On the DUF922 domain-containing protein, the binder covered a long stretch of exposed β-strand, together with the loops and helices beside it. The starting design, a 63-residue minibinder, lay along this surface by pairing two of its strands with the target's backbone.

Target sequence: MIKIFLFSLISFFCVQEEPTIAWHPNKALLWSDFKATPIEHHDVVAVTASGLSFHYSTTRYSTGRIDYKFEVTAHFYPEKSWYDKDGVTDITLDHERLHFDITELHARKFRKRVRDTKFSSNIDAEMDVINVSMNEELRKMQQAYDLETQHSRDPEKQMEWQSYISKELDKMKAYAQ

Starting binder: MSEDKIIELETVPSQAPPNVSISVGDDSDYDPEKYQKITDELQKEYEKENPPIKIKIRIKIKQ

Predicted starting complex, target first:
């Protein structure tokens, strides 16, 4: 029997030093959540920063069995997000809110991808592949959304994307937190 | 139970660099290549402040 105490209890918070807002179905972003100082060098009237947080644990047994637990969370970054109060409209806020909804959709897709994977003894490498691919998929959809809506300027495309993402979130409701 | 835990591993929470998106004002000529370039520049700046996803591991060994 070998007992080894914890090698390190420190640094688990080193990755999350900054305030964030976790996505919630009943708590839409407000302009007051956009706390960064605006940059005035461009036509840009709003900036949204959001992303995925991921962690997991594994237990390996003498039989070769591996158990795991995991958590994925969509976060908004108030101190990296800003708006120009003289340049934004109500459609602008709807546009920024949907950026965060798209991040939540990818949190749900991430949770599904993990649950659907039959992991091998290489679970750490397999988890990393999932994490990288889900973040690539998120970036691609965020870019497509901005291009199709002309970065918040196309009301018709904005409404189409809102309907599309609402339906996709509902399809994935089993993977909500 | 006929099996023992050998290794417990735990990551810390890791975050991708924030995904940065911009909105453009109504009174400007729209040029998608310009705004994609601005987005890419902001994204690179934020990636410097939030380095790529990293995984830290804690190990417990128990018989």
């Amino acid at each position: 029997m070998i007992k080894i105490f914890l090698f390190s209890l420190i640094s688990f918070f080193c990755v999350q030093e900054e305030p964030t807002i976790a996505w919630h179905p009943n708590k839409a972003l407000l302009w007051s959540d956009f706390k960064a100082t605006p940059i005035e060098h461009h036509d840009v009237v709003a900036v949204t920063a959001s992303g995925l947080s991921f962690h997991y644990s594994t237990t390996r047994y003498s039989t070769g069995r591996i158990d795991y637990k995991f958590e994925v969370t969509a976060h908004f970054y108030p101190e990296k997000s800003w708006y120009d109060k003289d340049g934004v409209t109500d459609i602008t806020l709807d546009h920024e809110r949907l950026h965060f909804d798209i991040t939540e959709l990818h949190a749900r897709k991430f949770r599904k991808r993990v649950r659907d994977t039959k992991f091998s003894s290489n679970i750490d490498a397999e988890m990393d592949v999932i994490n990288v691919s889900m973040n690539e998929e998120l970036r691609k959809m965020q870019q497509a959304y901005d291009l199709e809506t002309q970065h918040s300027r196309d009301p018709e495309k904005q409404m189409e994307w809102q309907s599309y993402i609402s339906k996709e979130l509902d399809k994935m409701k089993a993977y909500a937190q | 139970m006929s099996e023992d835990k050998i290794i417990e591993l735990e990551t810390v929470p890791s975050q991708a660099p924030p995904n940065v998106s911009i909105s453009v004002g109504d009174d400007s000529d729209y040029d998608p290549e310009k705004y994609q370039k601005i987005t890419d520049e902001l994204q690179k700046e934020y990636e410097k402040e939030n380095p790529p996803i990293k995984i830290k591991i804690r190990i417990k060994i128990k018989q």

All structures were computed, and every change in binding reflects a prediction model's assessment of the interface rather than a measurement. Each design added mutations to the best design so far, and the mutated residues were always the binder's.

## Design 1: K5E/V12I

K5, in the binder's N-terminal loop, rested against target T59 and Y61, while V12, in the first strand, only grazed target F54 and H55. Predicted binding was essentially unchanged, and the starting design was kept. E5 paired with the backbone of target S62 and I12 met target Y56, but binder D4 and I6 lost their backbone pairing. The gains and losses may have cancelled.

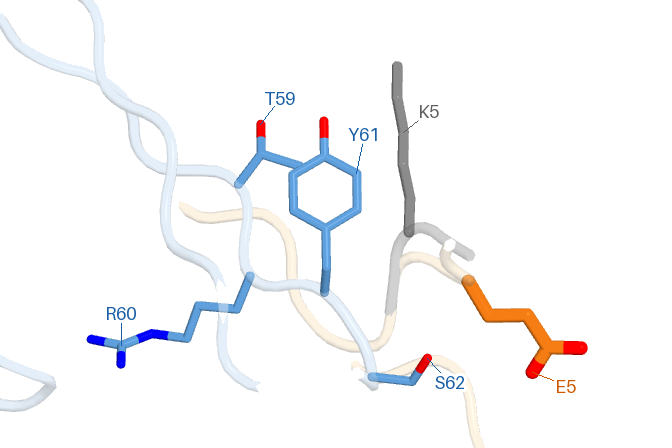
K5E beside target T59, R60, Y61 and S62, with the old side chain in gray, the new one in orange and target residues in blue. Dashes in these pictures mark polar contacts in a single prediction; the text counts only contacts that most of the models share.

## Design 2: S21K/Y30F

S21, in the second strand, hydrogen-bonded to target H99. The loop residue Y30 lay against target Q150, H151 and R153, with a hydrogen bond to H151. The pair was predicted to be deleterious. K21 kept its backbone pairing and reached target Q142, and F30 touched only Q150. Both hydroxyl groups were gone along with their bonds to the histidines, and either loss could explain the result.

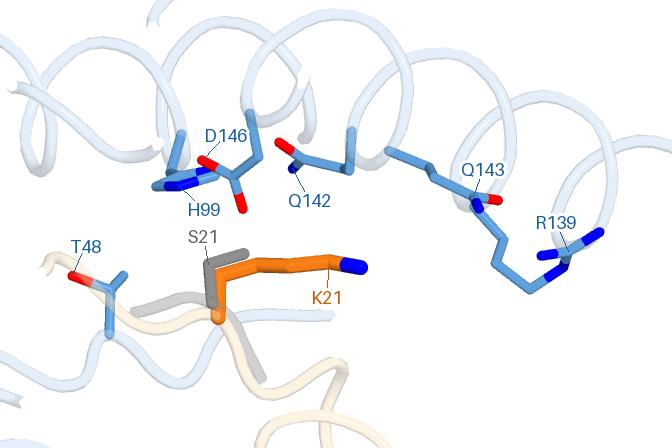
S21K with target T48, H99 and Q142 among its neighbors.

## Design 3: T11S/R58K

T11, in the first strand, hydrogen-bonded to the backbone of target Y56, whereas R58, in the third, had no lasting contact. These mutations were predicted to be neutral. S11 preserved the interactions with Y56 and K58 stayed unengaged, suggesting that the threonine methyl group contributed little.

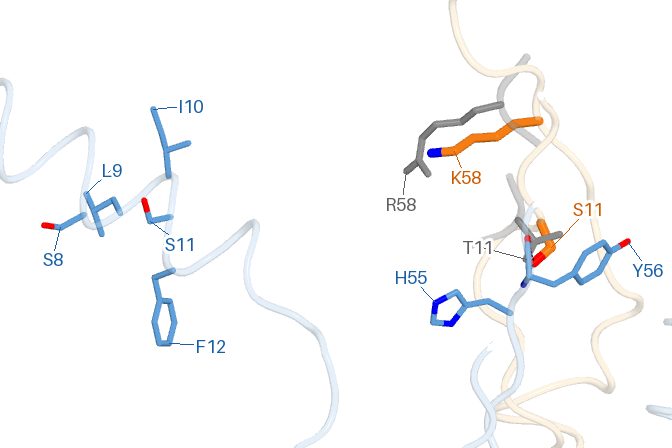
T11S and R58K, shown with target I10, H55, Y56 and nearby residues.

## Design 4: V24G/Y35R

The loop residue V24 nestled among target D43, H151 and R153. Y35, in the binder's helix, touched D43 and H151 and hydrogen-bonded to D43. This design was a poorer predicted binder. G24 retained only its backbone bond to H151, and R35 placed a positive charge near R153. Lost packing, charge repulsion or both probably outweighed a new salt bridge from binder D27 to R153.

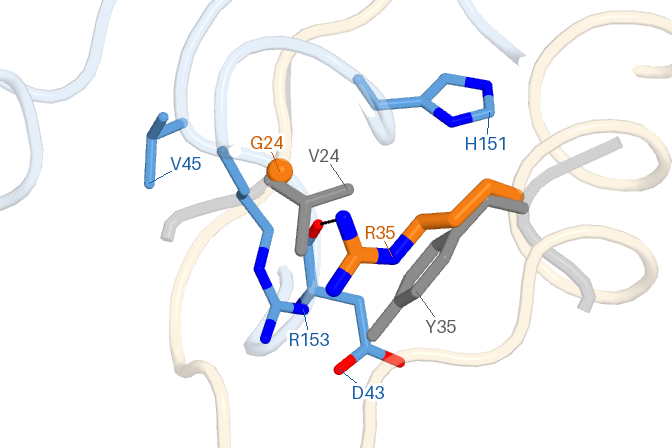
V24G and Y35R among target D43, V45, H151 and R153.

## Design 5: E3Q/Q15A

Near the N-terminus, E3 contacted target Y61 and T63 and formed a salt bridge with R65. Q15, in the first strand, touched target S53 and hydrogen-bonded to Y77. Predicted binding stayed about the same. Q3 had no stable partner and A15 hardly reached the target, so the original contacts appeared dispensable here.

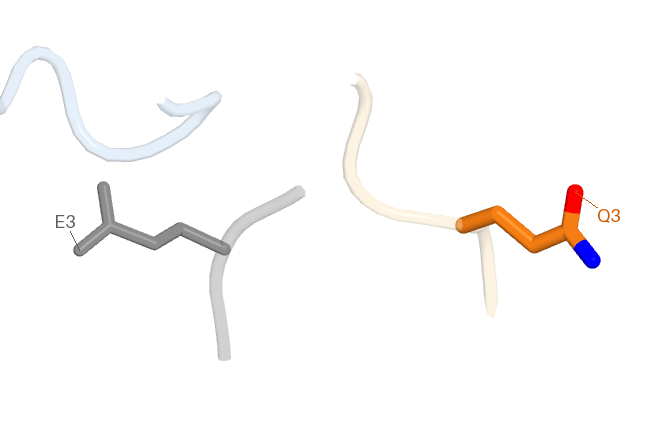
E3Q, with the old binder overlaid on the new pose and no target residue near enough to draw.

## Design 6: D29K/Y46W

The loop residue D29 brushed target R153, and Y46, in the helix, leaned on target K80 and hydrogen-bonded to its backbone. The predicted effect was neutral, leaving the starting design in place. W46 lost that bond but lay against target A49 as well as K80, while binder E49 lost its salt bridge to K80. The larger ring may have compensated for the missing polar contacts.

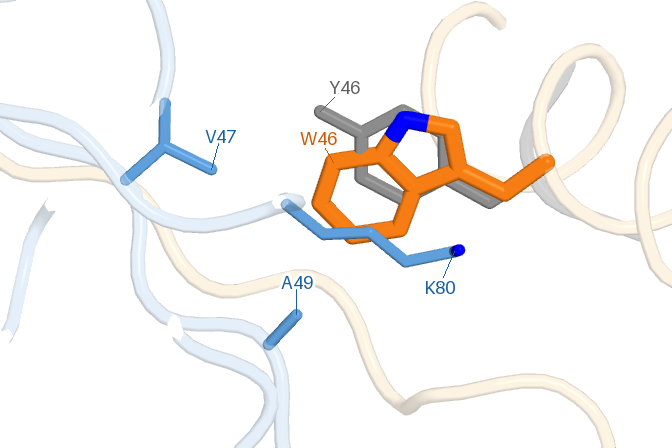
Y46W next to target V47, A49 and K80.

## Design 7: I6P/S14A

I6, just before the first strand, paired with the backbone of target R60 and touched Y61 and S62. S14, within the strand, hydrogen-bonded to the backbone of target F54. Predicted binding was improved, and both mutations were carried forward.

P6 sat against Y61, A14 kept the backbone pairing with F54, and binder D4 took over from E3 at target Y61 and T63. Proline lacks an amide hydrogen and restricts the backbone, which may have favored this shifted arrangement, although its effect was not separated from that of S14A.

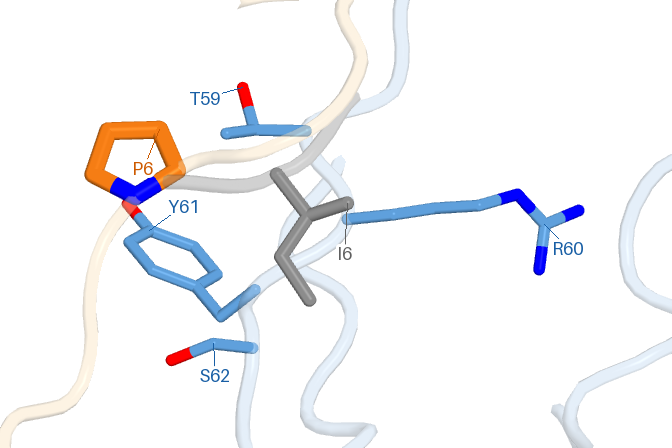
I6P alongside target T59, R60, Y61 and S62.

## Design 8: D4L/N50F

D4 now touched target Y61, hydrogen-bonded to T63 and formed a salt bridge with R65. N50, in the loop after the helix, only skimmed target E18 and K80. The predicted effect was negative. L4 touched just target S62, and F50 met target E18 and Y77. Binder L9 and T11 returned to their starting backbone partners, so the shifted strand alignment may have been undone, though either mutation could have caused the decline.

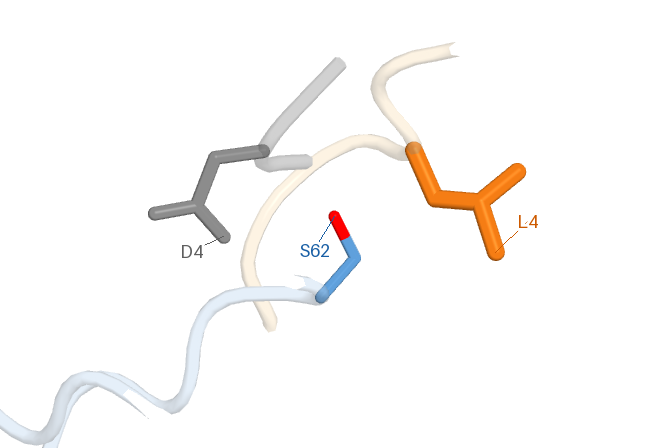
D4L near target S62, with the old binder overlaid on the new pose.

## Design 9: A14V/G25P

A14 and the loop residue G25 made only backbone hydrogen bonds, to target F54 and D43 respectively. The combination was predicted to be beneficial and became the best design so far. V14 kept its pairing and added side-chain contact with F54. P25 gave up its pairing but fitted against target D43 and V45, and its backbone bonded to target R153, which also gained a salt bridge from binder D26. Extra packing and a stiffer loop are both plausible contributors.

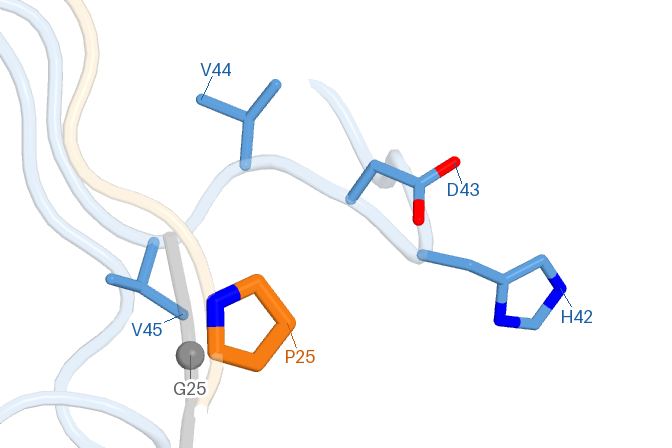
G25P beside target H42, D43, V44 and V45.

## Design 10: Q15S/N19P

Q15 hydrogen-bonded to target Y77, and N19, in the second strand, paired with the backbone of target S50. Predicted binding was greatly reduced. S15 made no persistent contact, while P19 retained a backbone bond to S50 and touched target L138. These contacts do not explain so large a drop. Since alanine had been tolerated at position 15, strain from a proline in this strand is the likelier cause.

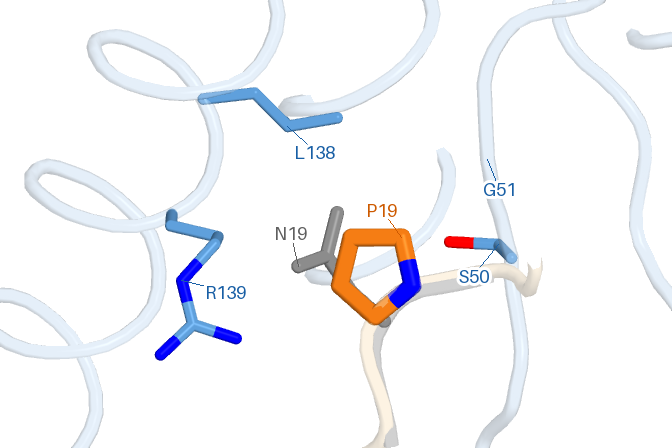
N19P with target S50, G51, L138 and R139.

## Design 11: I7Q/I38L

I7, in the first strand, paired with target R60 and lay across R60, Y61 and S62. I38, in the helix, pressed against target H41 and V44. The result was a poorer predicted binder. Q7 kept the backbone bond but no longer packed against R60, and L38 merely grazed target D43. The β-branched shape of isoleucine may have mattered at either site.

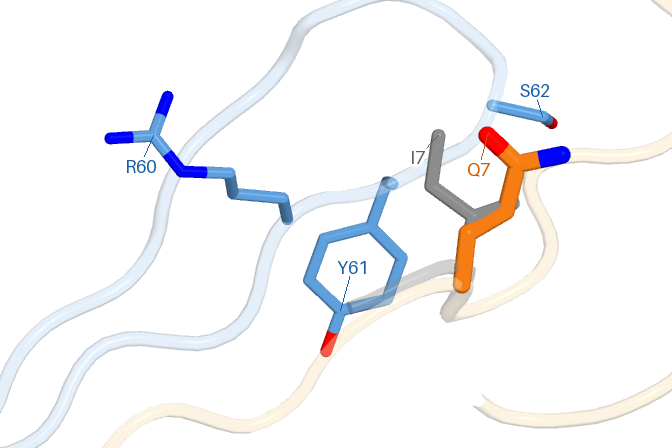
I7Q against target R60, Y61 and S62.

## Design 12: V12F/P18F

V12 now paired with and rested on target Y56, and P18, in the loop between the first two strands, touched target Y77. The mutations were predicted to be deleterious. Both phenylalanines kept these contacts, and F18 also reached target K80, but binder V14 lost its backbone bond and packing with target F54. Accommodating one or both rings probably displaced that part of the strand.

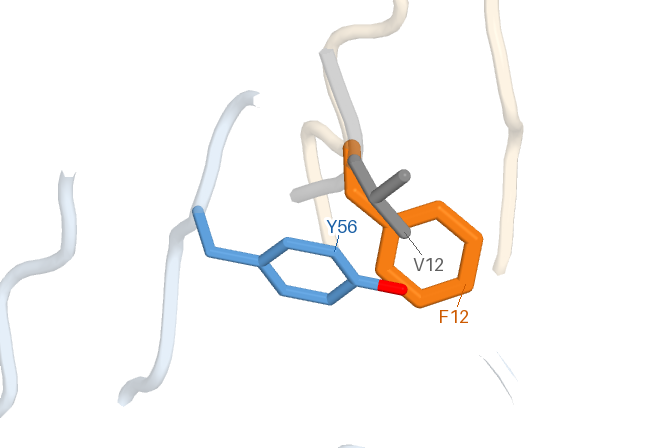
V12F next to target Y56.

## Design 13: V14A/P25N

V14 packed against target F54, and P25 against target D43 and V45. Predicted binding was reduced. A14 kept only its backbone bond. N25 restored the pairing with D43 and bonded to the backbone of target G87, but lacked proline's bond to target R153. This supported the value of V14 and P25 together, again without distinguishing them.

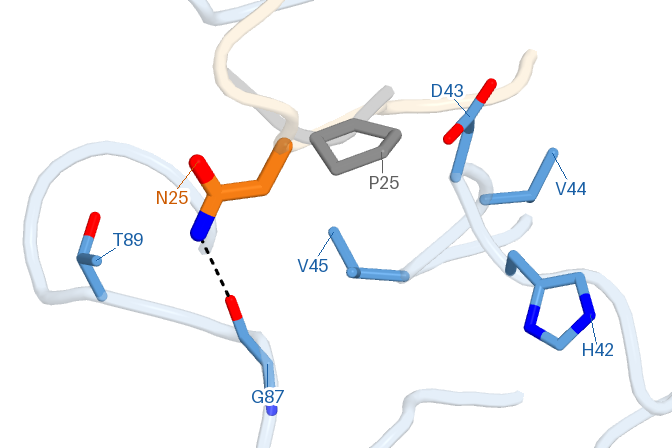
P25N among target D43, V45, G87 and neighboring residues.

## Design 14: D4T/T11I

D4 held its polar contacts with target T63 and R65, while T11 now touched target I10. The predicted effect was neutral, and neither mutation was kept. T4 lost the hydrogen bonds and salt bridge yet stayed against target Y61 and T63, and I11 still met I10. Because leucine had left that site in design 8, fit may matter more than charge at position 4.

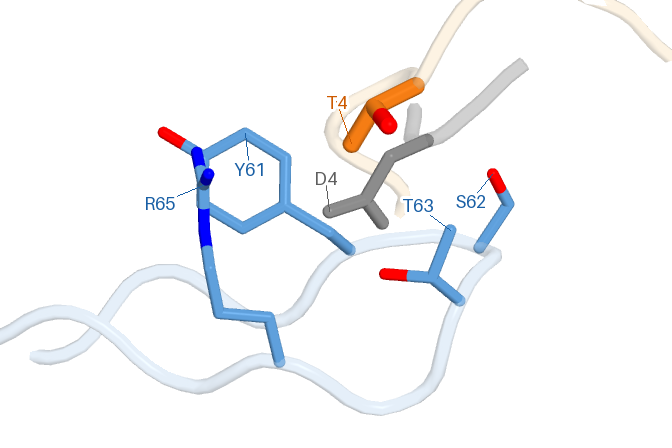
D4T with target Y61, S62, T63 and R65.

## Design 15: A16Y/I22S

A16, in the loop after the first strand, lightly touched target L52 and N135. I22, in the second strand, rested on target V44. This was a far poorer predicted binder. Y16 packed against N135, but S22 made only glancing contacts, and binder I38 lost target H41. Disruption of the nonpolar cluster around V44 is a likely cause, although the bulk of tyrosine could also have contributed.

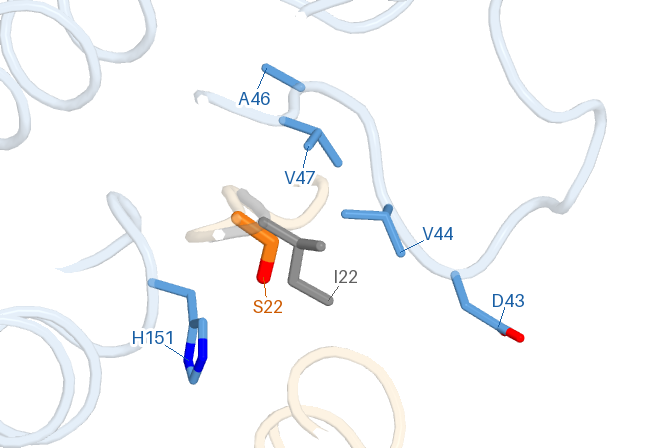
I22S near target D43, V44, A46, V47 and H151.

## Design 16: P13F/A16T

P13, in the first strand, lay against target H55, and A16 had only its faint contacts with target L52 and N135. The design was a better predicted binder, and both mutations were kept. F13 remained on H55, and T16 packed against N135. An aromatic residue may suit both the histidine ring and the strand better than proline, while threonine may fill a small gap. Neither was tested alone.

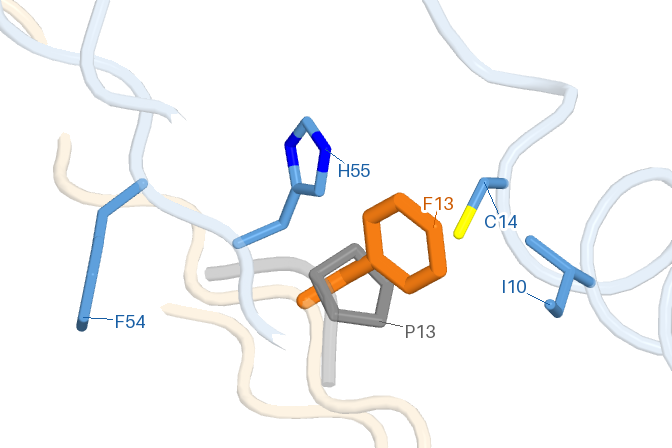
P13F with target I10, C14, F54 and H55.

## What this target wants from a binder

Design 16 was the best overall, with a confidently modelled interface and far better predicted binding than the start. It carried I6P/P13F/S14V/A16T/G25P, with position 14 having passed through alanine.

Final binder: MSEDKPIELETVFVQTPPNVSISVPDDSDYDPEKYQKITDELQKEYEKENPPIKIKIRIKIKQ

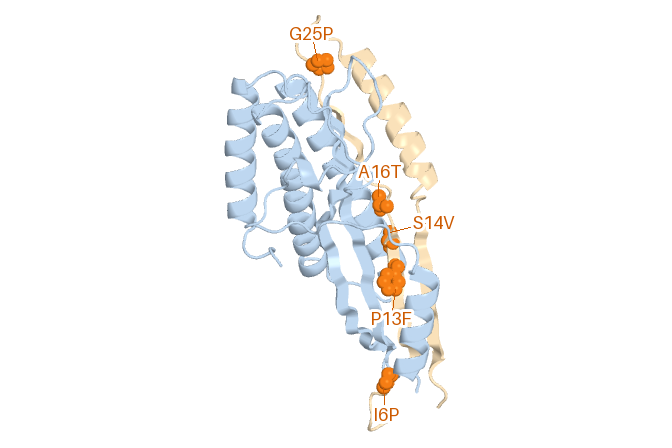
The final complex, with the target in pale blue, the binder in pale orange and side chains that differ from the start as orange spheres.

The predictions favor an extended binder that pairs with the target's backbone. In the final design, binder positions 7, 8, 10, 12 and 14 ran along target R60 to F54, and positions 19, 21 and 23 continued along target S50 to V45. On this framework, they favor β-branched nonpolar side chains at 7, 12, 14 and 22, with isoleucine at 38 joining I22 on target V44. The best predicted binder also had an aromatic ring at 13, threonine at 16 and prolines at loop positions 6 and 25.

Among polar contacts, the predictions favor keeping the hydroxyl groups of binder S21 and Y30, which faced target H99 and H151. Either aspartate or threonine served at binder position 4. They argue against proline at 19, glycine at 24, a small polar residue at 22, large rings at 12 and 18 together, and a positive charge at 35 near target R153. Because every design changed two residues, each preference at a single position remains an inference.